The site on this DUF1835 domain-containing protein from Vibrio poses a mixed chemical problem. A binder has to satisfy the backbone of an exposed strand, cover nonpolar side chains on the neighboring helices, and accommodate charged groups around them.

Target sequence: MQSYQDLERDGDYVVWVGQSVDEQLMLRLLCSVLPEHSLFLADVTTGQLDKGTIPIVGACSTKELTSVIPVPIDIFQQAKLAKEWDSILVCRNMVRTWNGSAIVSHDETFFDEALLSAIGSRVCVAAEAIGRVLGDYVGQVGDTFLCYRLRVLILKGIVCAVGEGPLFRSQLSLAL

Starting minibinder, 69 residues: RIQVYMQMNREFEYNDDGEIIAIITYTLIFVDDDGDQTIITITLTYILDDDGTTFTLVDEDVDIEKKKN

Computed backbone of the complex, before any changes:
């Protein structure tokens, strides 16, 4: 157990989650940090969400969040989730996705094919390719990681990049 | 009751030796009924392994900040 001495307040903790991998990681981290505390789960998927709302805490309106009723996390589930965090922390595969029930770890190349597919057979602007992958994988991957992978693909000569200025304005094409 | 939110940031960069470094920052935000906040920032630093596909943890930093409402 990590000791966070400044979390000395006894009380009920309400943990807000949705269907992003980061929210599910947070839940597990908090179970590890607060192993004997009273935790409640506020899962946005149990709320009254408008049609089209992405079920991620930050994407919900205040009215939608108010509809969520927190439920207690029992001590055995809390311990199970804390053990999952311990496994995640030592896992050398650092790309993670949420499949609806479990966190799945992948090596860093996991999104490379999605990037290559988003570039396609025509010249495209890097921001558009990254945006397409972000839109296809809402809540599973961020733009800084995709930028990093794109730089690696360019360095390896798999992607050609042309343009002056920042990467996201570059024109991309697949190398032969 | 204390409301708990988390934000996560990932940065990938080269260090002065040309090694790829991943910096992952977890920000935990605890908000009590008075609106006072405790903010815990956990920063994990990894170096890309020689295999080019996995990372090794090389540093962990924890910062704690309190804000009164």
């Amino acid at each position: 157990m990590q000791s966070y001495q400044d979390l000395e307040r006894d009380g009920d903790y309400v943990v807000w989650v949705g269907q992003s991998v980061d929210e599910q990681l947070m839940l597990r981290l908090l179970c590890s940090v607060l192993p004997e505390h009273s935790l409640f789960l506020a899962d946005v998927t149990t709320g009254q969400l408008d049609k089209g709302t992405i079920p991620i805490v930050g994407a919900c309106s205040t009215k939608e969040l108010t509809s969520v009723i927190p439920v207690p996390i029992d001590i055995f589930q809390q311990a199970k989730l804390a053990k999952e965090w311990d496994s995640i922390l030592v896992c050398r595969n650092m790309v993670r996705t949420w499949n609806g029930s479990a966190i799945v770890s992948h090596d860093e190349t996991f999104f490379d094919e999605a990037l290559l597919s988003a570039i396609g057979s025509r010249v495209c602007v890097a921001a558009e390719a990254i945006g397409r992958v972000l839109g296809d994988y809402v809540g599973q991957v961020g733009d800084t990681f995709l930028c990093y992978r794109l730089r690696v693909l360019i360095l390896k000569g798999i992607v050609c990049a042309v343009g002056e200025g920042p990467l996201f304005r570059s024109q991309l094409s697949l190398a032969l | 009751r204390i409301q708990v939110y988390m934000q996560m940031n990932r940065e990938f960069e080269y260090n002065d030796d040309g090694e790829i470094i991943a910096i992952i920052t977890y920000t935990l935000i605890f908000v009590d009924d008075d609106g006072d906040q405790t903010i815990i920032t956990i920063t994990l630093t990894y170096i890309l392994d020689d295999d080019g596909t996995t990372f090794t943890l090389v540093d962990e930093d924890v910062d704690i900040e309190k804000k009164k409402n």

The binder presents four strands. The first pairs with the target's strand at D12 and V14, the middle of the sheet covers target M26, L29 and L30, and the far end meets the target loop bearing R92 and M94. All structures and effects here come from comparing predicted interfaces, not from measurement. Each variant is made from the template, the best design so far, and its mutations are kept only if it becomes the new template.

## F55->L

Binder F55, on the fourth strand, lies against target M94 and E108 and shares a backbone hydrogen bond with R92. Changing it to leucine is predicted to be harmless, but brings no gain. L55 retains only the M94 contact, while binder L48 replaces Y46 against that methionine, a rearrangement that may offset the lost ring.

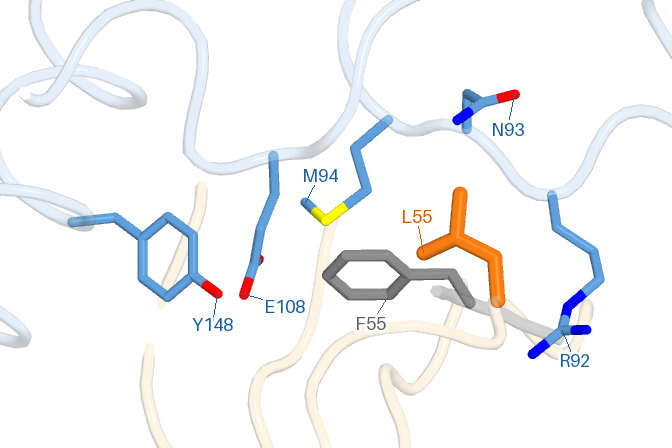
F55->L, with the old side chain in gray, the new one in orange, and target residues, including R92, M94 and E108, in blue. These views use one predicted model apiece and draw its polar contacts as dashes; the text follows the consensus of the predictions, so the two can differ.

## R10->K and I24->V

On the first strand, binder R10 forms a salt bridge with target D22 and a backbone hydrogen bond to T144; on the second, binder I24 touches target M94. With both shortened, the variant scores level with the template. K10 bonds to the backbone of target M94 but sits near the like charge of R96, and V24 hardly reaches M94. The new bond may compensate for the losses, though the two mutations cannot be judged separately.

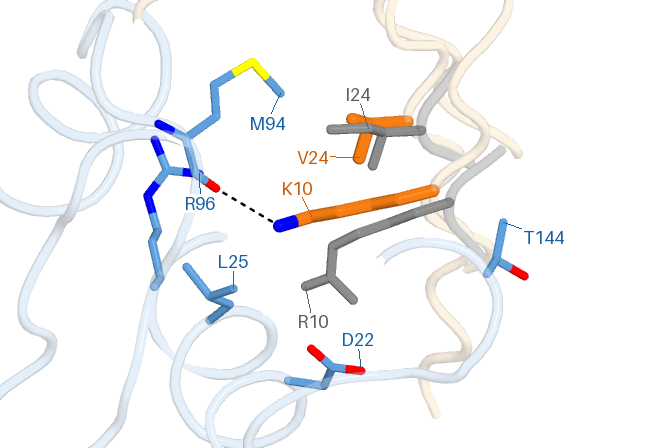
R10->K and I24->V, with target D22, M94, R96 and T144.

## F55->W

Tryptophan now replaces binder F55, the ring beside target M94 and E108. This is predicted to strengthen binding greatly, and the variant becomes the template. W55 keeps both contacts and the backbone bond to target R92, extends to Y148, and adds a hydrogen bond to E108. The indole probably suits this spot because it offers both a broader face and an NH donor, which neither phenylalanine nor leucine supplies.

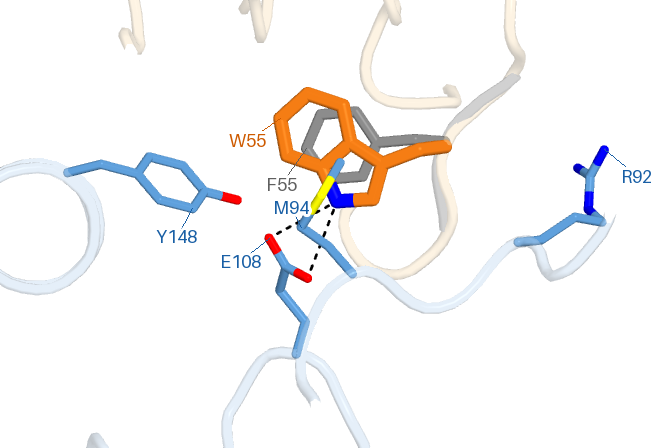
F55->W among target R92, M94, E108 and Y148.

## R1->S

The binder's N-terminal arginine rests on target V14. Serine in its place leaves predicted binding about where it was. S1 touches target D12 instead, suggesting that the terminus needs neither a long side chain nor its charge.

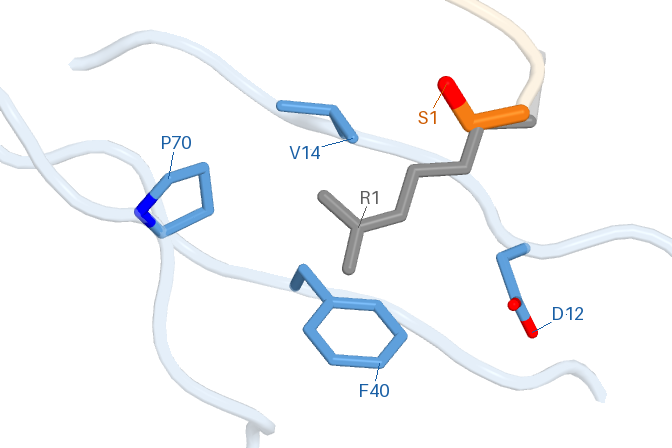
R1->S near target D12 and V14.

## T53->Q and T54->S

In the loop before binder W55, T53 grazes target N93 and E108, while T54 leans on target R92 and hydrogen-bonds to it. Together, the mutations are predicted to improve binding, and both enter the template. Q53 only brushes target R92, D107, E108 and T109, and S54 stays against R92 without the hydrogen bond. These contacts do not explain the gain, and neither mutation can take the credit alone.

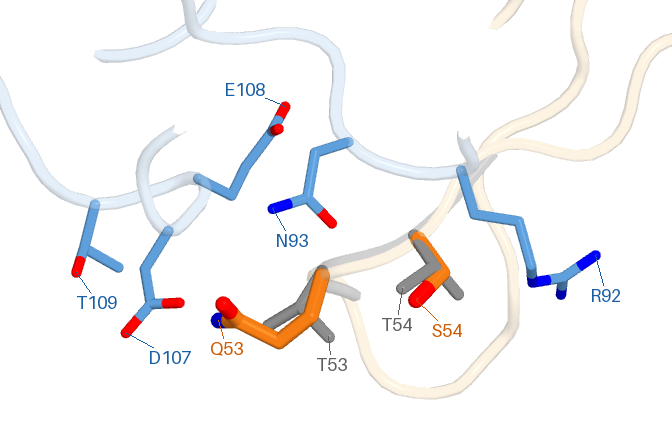
T53->Q and T54->S, with target R92, N93, D107, E108 and T109.

## Y26->F

Binder Y26, on the second strand, covers target M26, L29 and W85. Removing its hydroxyl is expected neither to help nor to hurt. F26 meets the same residues, so the hydroxyl appears to add little on this nonpolar patch.

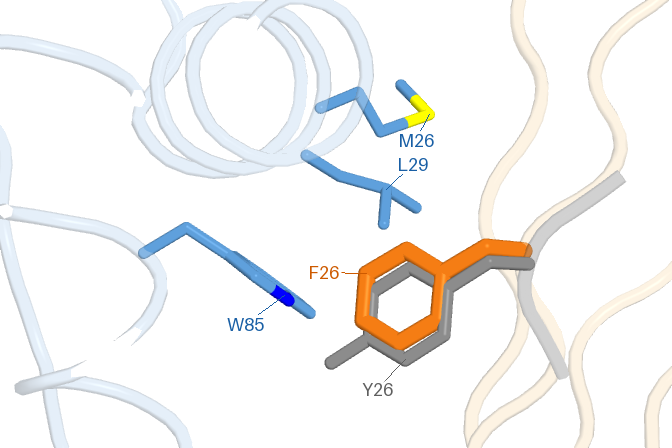
Y26->F against target M26, L29 and W85.

## L28->F

Further along that strand, binder L28 contacts target L30 and V33. The phenylalanine variant scores about the same as the template. Its ring lies over target M26, L29 and L30, but binder V4 loses target L30 and binder I42 loses target L29. The added bulk seems to redistribute the packing without improving it.

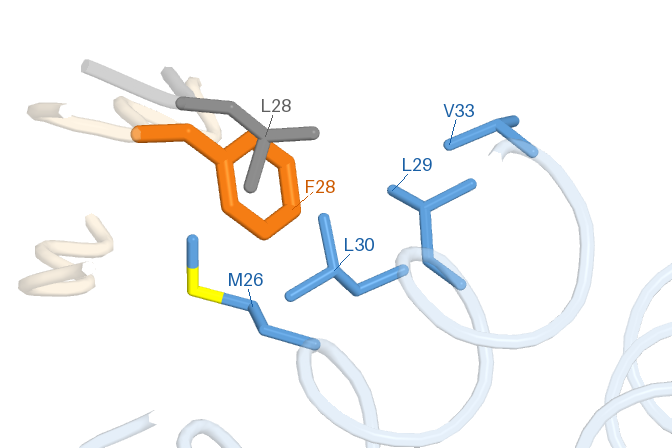
L28->F with target M26, L29, L30 and V33.

## L28->Y

The same binder leucine, next to target L30 and V33, becomes tyrosine. Predicted binding is essentially unchanged, and L28 stays. Y28 covers target M26, L29 and L30 and hydrogen-bonds to the M26 backbone, while neighboring binder residues give up contacts with target L30 and W85. Those losses, or the cost of desolvating a hydroxyl, may cancel the new bond.

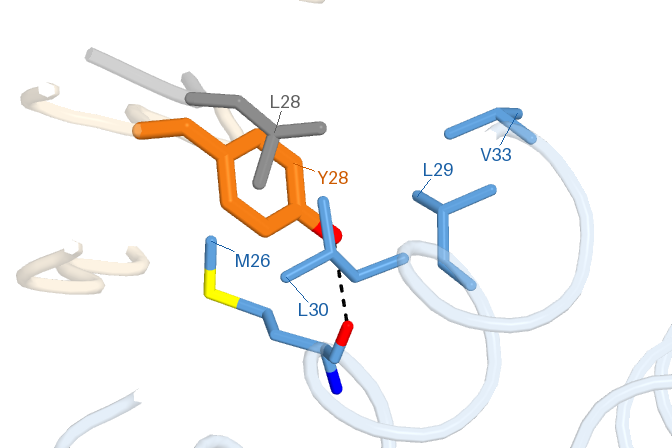
L28->Y with target M26, L29, L30 and V33.

## M8->F

Binder M8, midway along the first strand, sits against target D22 and M26. Phenylalanine here is predicted to be harmless, without benefit. It also reaches target E23, but binder Y26 parts from target L29 and W85, so this looks like another exchange of one contact for another.

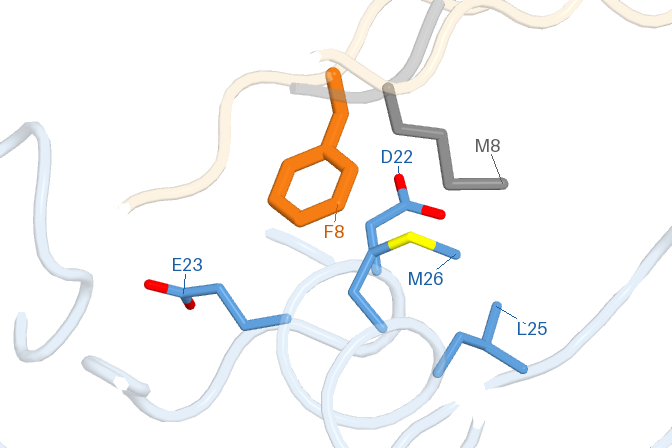
M8->F beside target D22, E23 and M26.

## M6->F

Nearby, binder M6 fits among target V15, M26 and L30. Replacing it with phenylalanine makes no appreciable difference to predicted binding. F6 touches target E23 and M26, and binder L28 also picks up target M26. The patch apparently accepts more than one arrangement of nonpolar side chains.

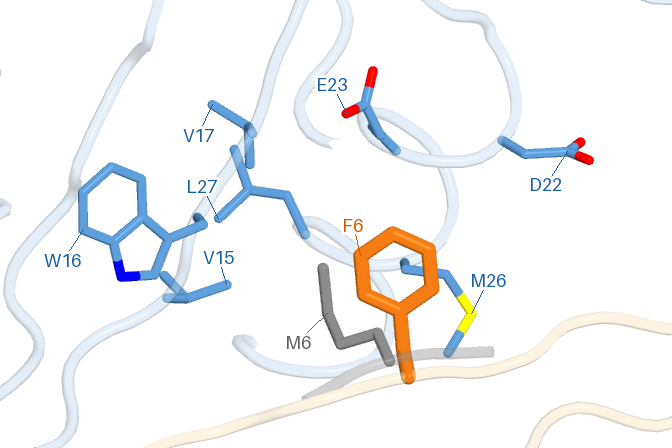
M6->F with target V15, E23, M26 and L27.

## F30->L

On the second strand, binder F30 spans target L7, Y13 and L30. The leucine variant scores on a par with the template. The smaller side chain only skims target L7 and Y13, while binder I2 gains target E8. The ring's contacts seem to matter less than their extent would suggest.

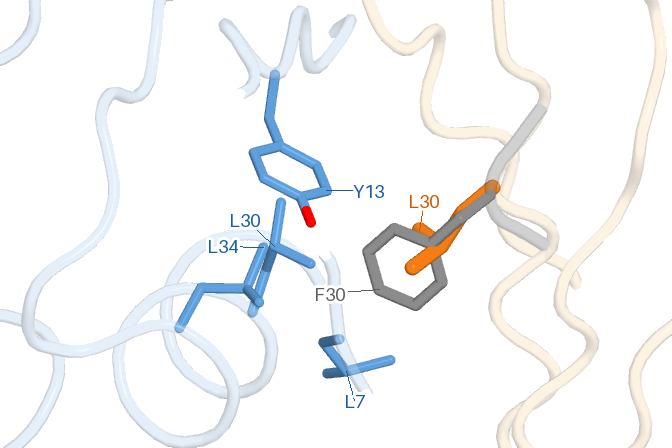
F30->L near target L7, Y13, L30 and L34.

## Y46->I

Binder Y46, on the third strand, lies against target M94. Isoleucine is predicted to weaken binding severely, so the tyrosine stays. I46 scarcely reaches M94; binder I24 loses it too, and binder Y26 loses target L29 and W85. A short, branched side chain may fail to seat the sheet against the target loop. The direct contact is unlikely to be the whole explanation, since Y46 also leaves M94 in the F55->L variant without penalty.

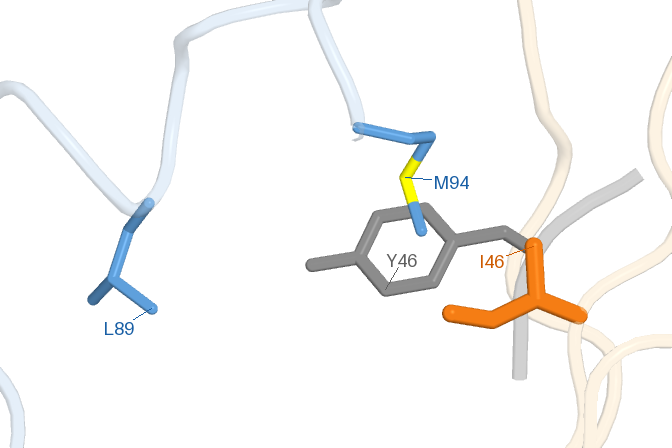
Y46->I with target L89 and M94.

## D49->T

In a binder loop, D49 forms a salt bridge with target R92. Threonine at this position is expected to hurt and is not kept. T49 makes only glancing contact with the arginine. Loss of the charge pair is the likely cause, and new contacts by binder Q3 and F12 do not appear to make up for it.

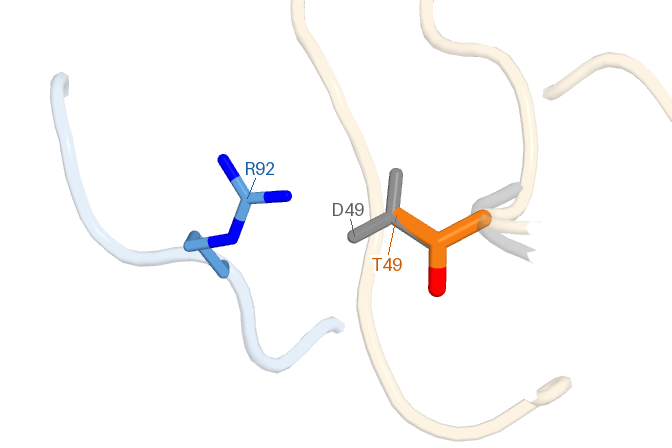
D49->T beside target R92.

## Q3->Y

Binder Q3 sits on the pairing strand and, in the current template, has little contact with target V14 and W16. Tyrosine is predicted to be helpful, and this variant becomes the template. Y3 lies against both residues, plausibly adding nonpolar cover alongside the paired backbones. Farther away, binder Y46 gains a hydrogen bond to the backbone of target L89, which may also contribute.

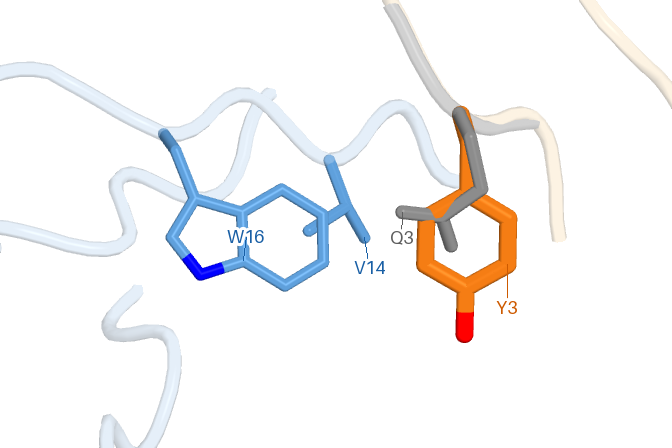
Q3->Y with target V14 and W16.

## I2->L and Y26->G

Binder I2 touches target E8 and Y13 and pairs its backbone with D12 and V14, while binder Y26 covers target M26, L29 and W85. The double mutation is predicted to be harmless but no improvement, leaving the template in place. L2 preserves the backbone pairing and contacts target G11 and Y13; G26 all but vacates its patch. The ring may be dispensable, although compensation by L2 or by new contacts at binder Y5 and F12 cannot be excluded.

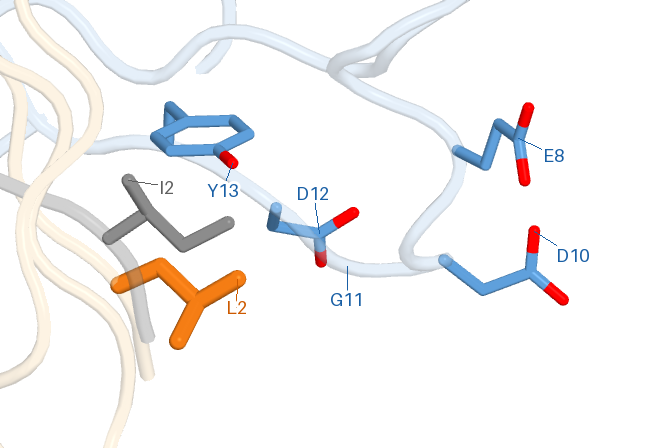
I2->L with target E8, G11, D12 and Y13.

## What the target asks of a binder

The best design carries Q3->Y, T53->Q, T54->S and F55->W. It scores far above the starting design, and its interface is predicted with confidence.

Final sequence: RIYVYMQMNREFEYNDDGEIIAIITYTLIFVDDDGDQTIITITLTYILDDDGQSWTLVDEDVDIEKKKN

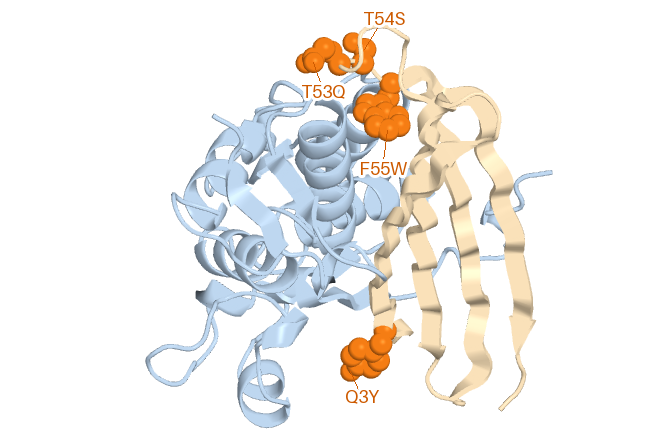
The final complex, with the target in pale blue, the binder in pale orange, and the side chains that differ from the start as orange spheres.

The predictions are most demanding around the target's R92 and M94 loop. They favor tryptophan at binder position 55, reaching target M94, E108 and Y148; tyrosine at binder position 46, beside target L89 and M94; and an acidic residue at binder position 49, opposite target R92. Binder Q53 and S54 are favored as a pair, for unclear reasons. At the other end, the favored design keeps backbone pairing through binder positions 2 and 4, with an aromatic ring at position 3 over target V14 and W16.

Between these anchors, binder positions 6, 8, 26, 28 and 30 accept a range of largely nonpolar side chains, and extra bulk at 6, 8 or 28 brings no predicted gain. The changes to avoid are trading the ring at 46 for a short, branched side chain and removing the negative charge at 49.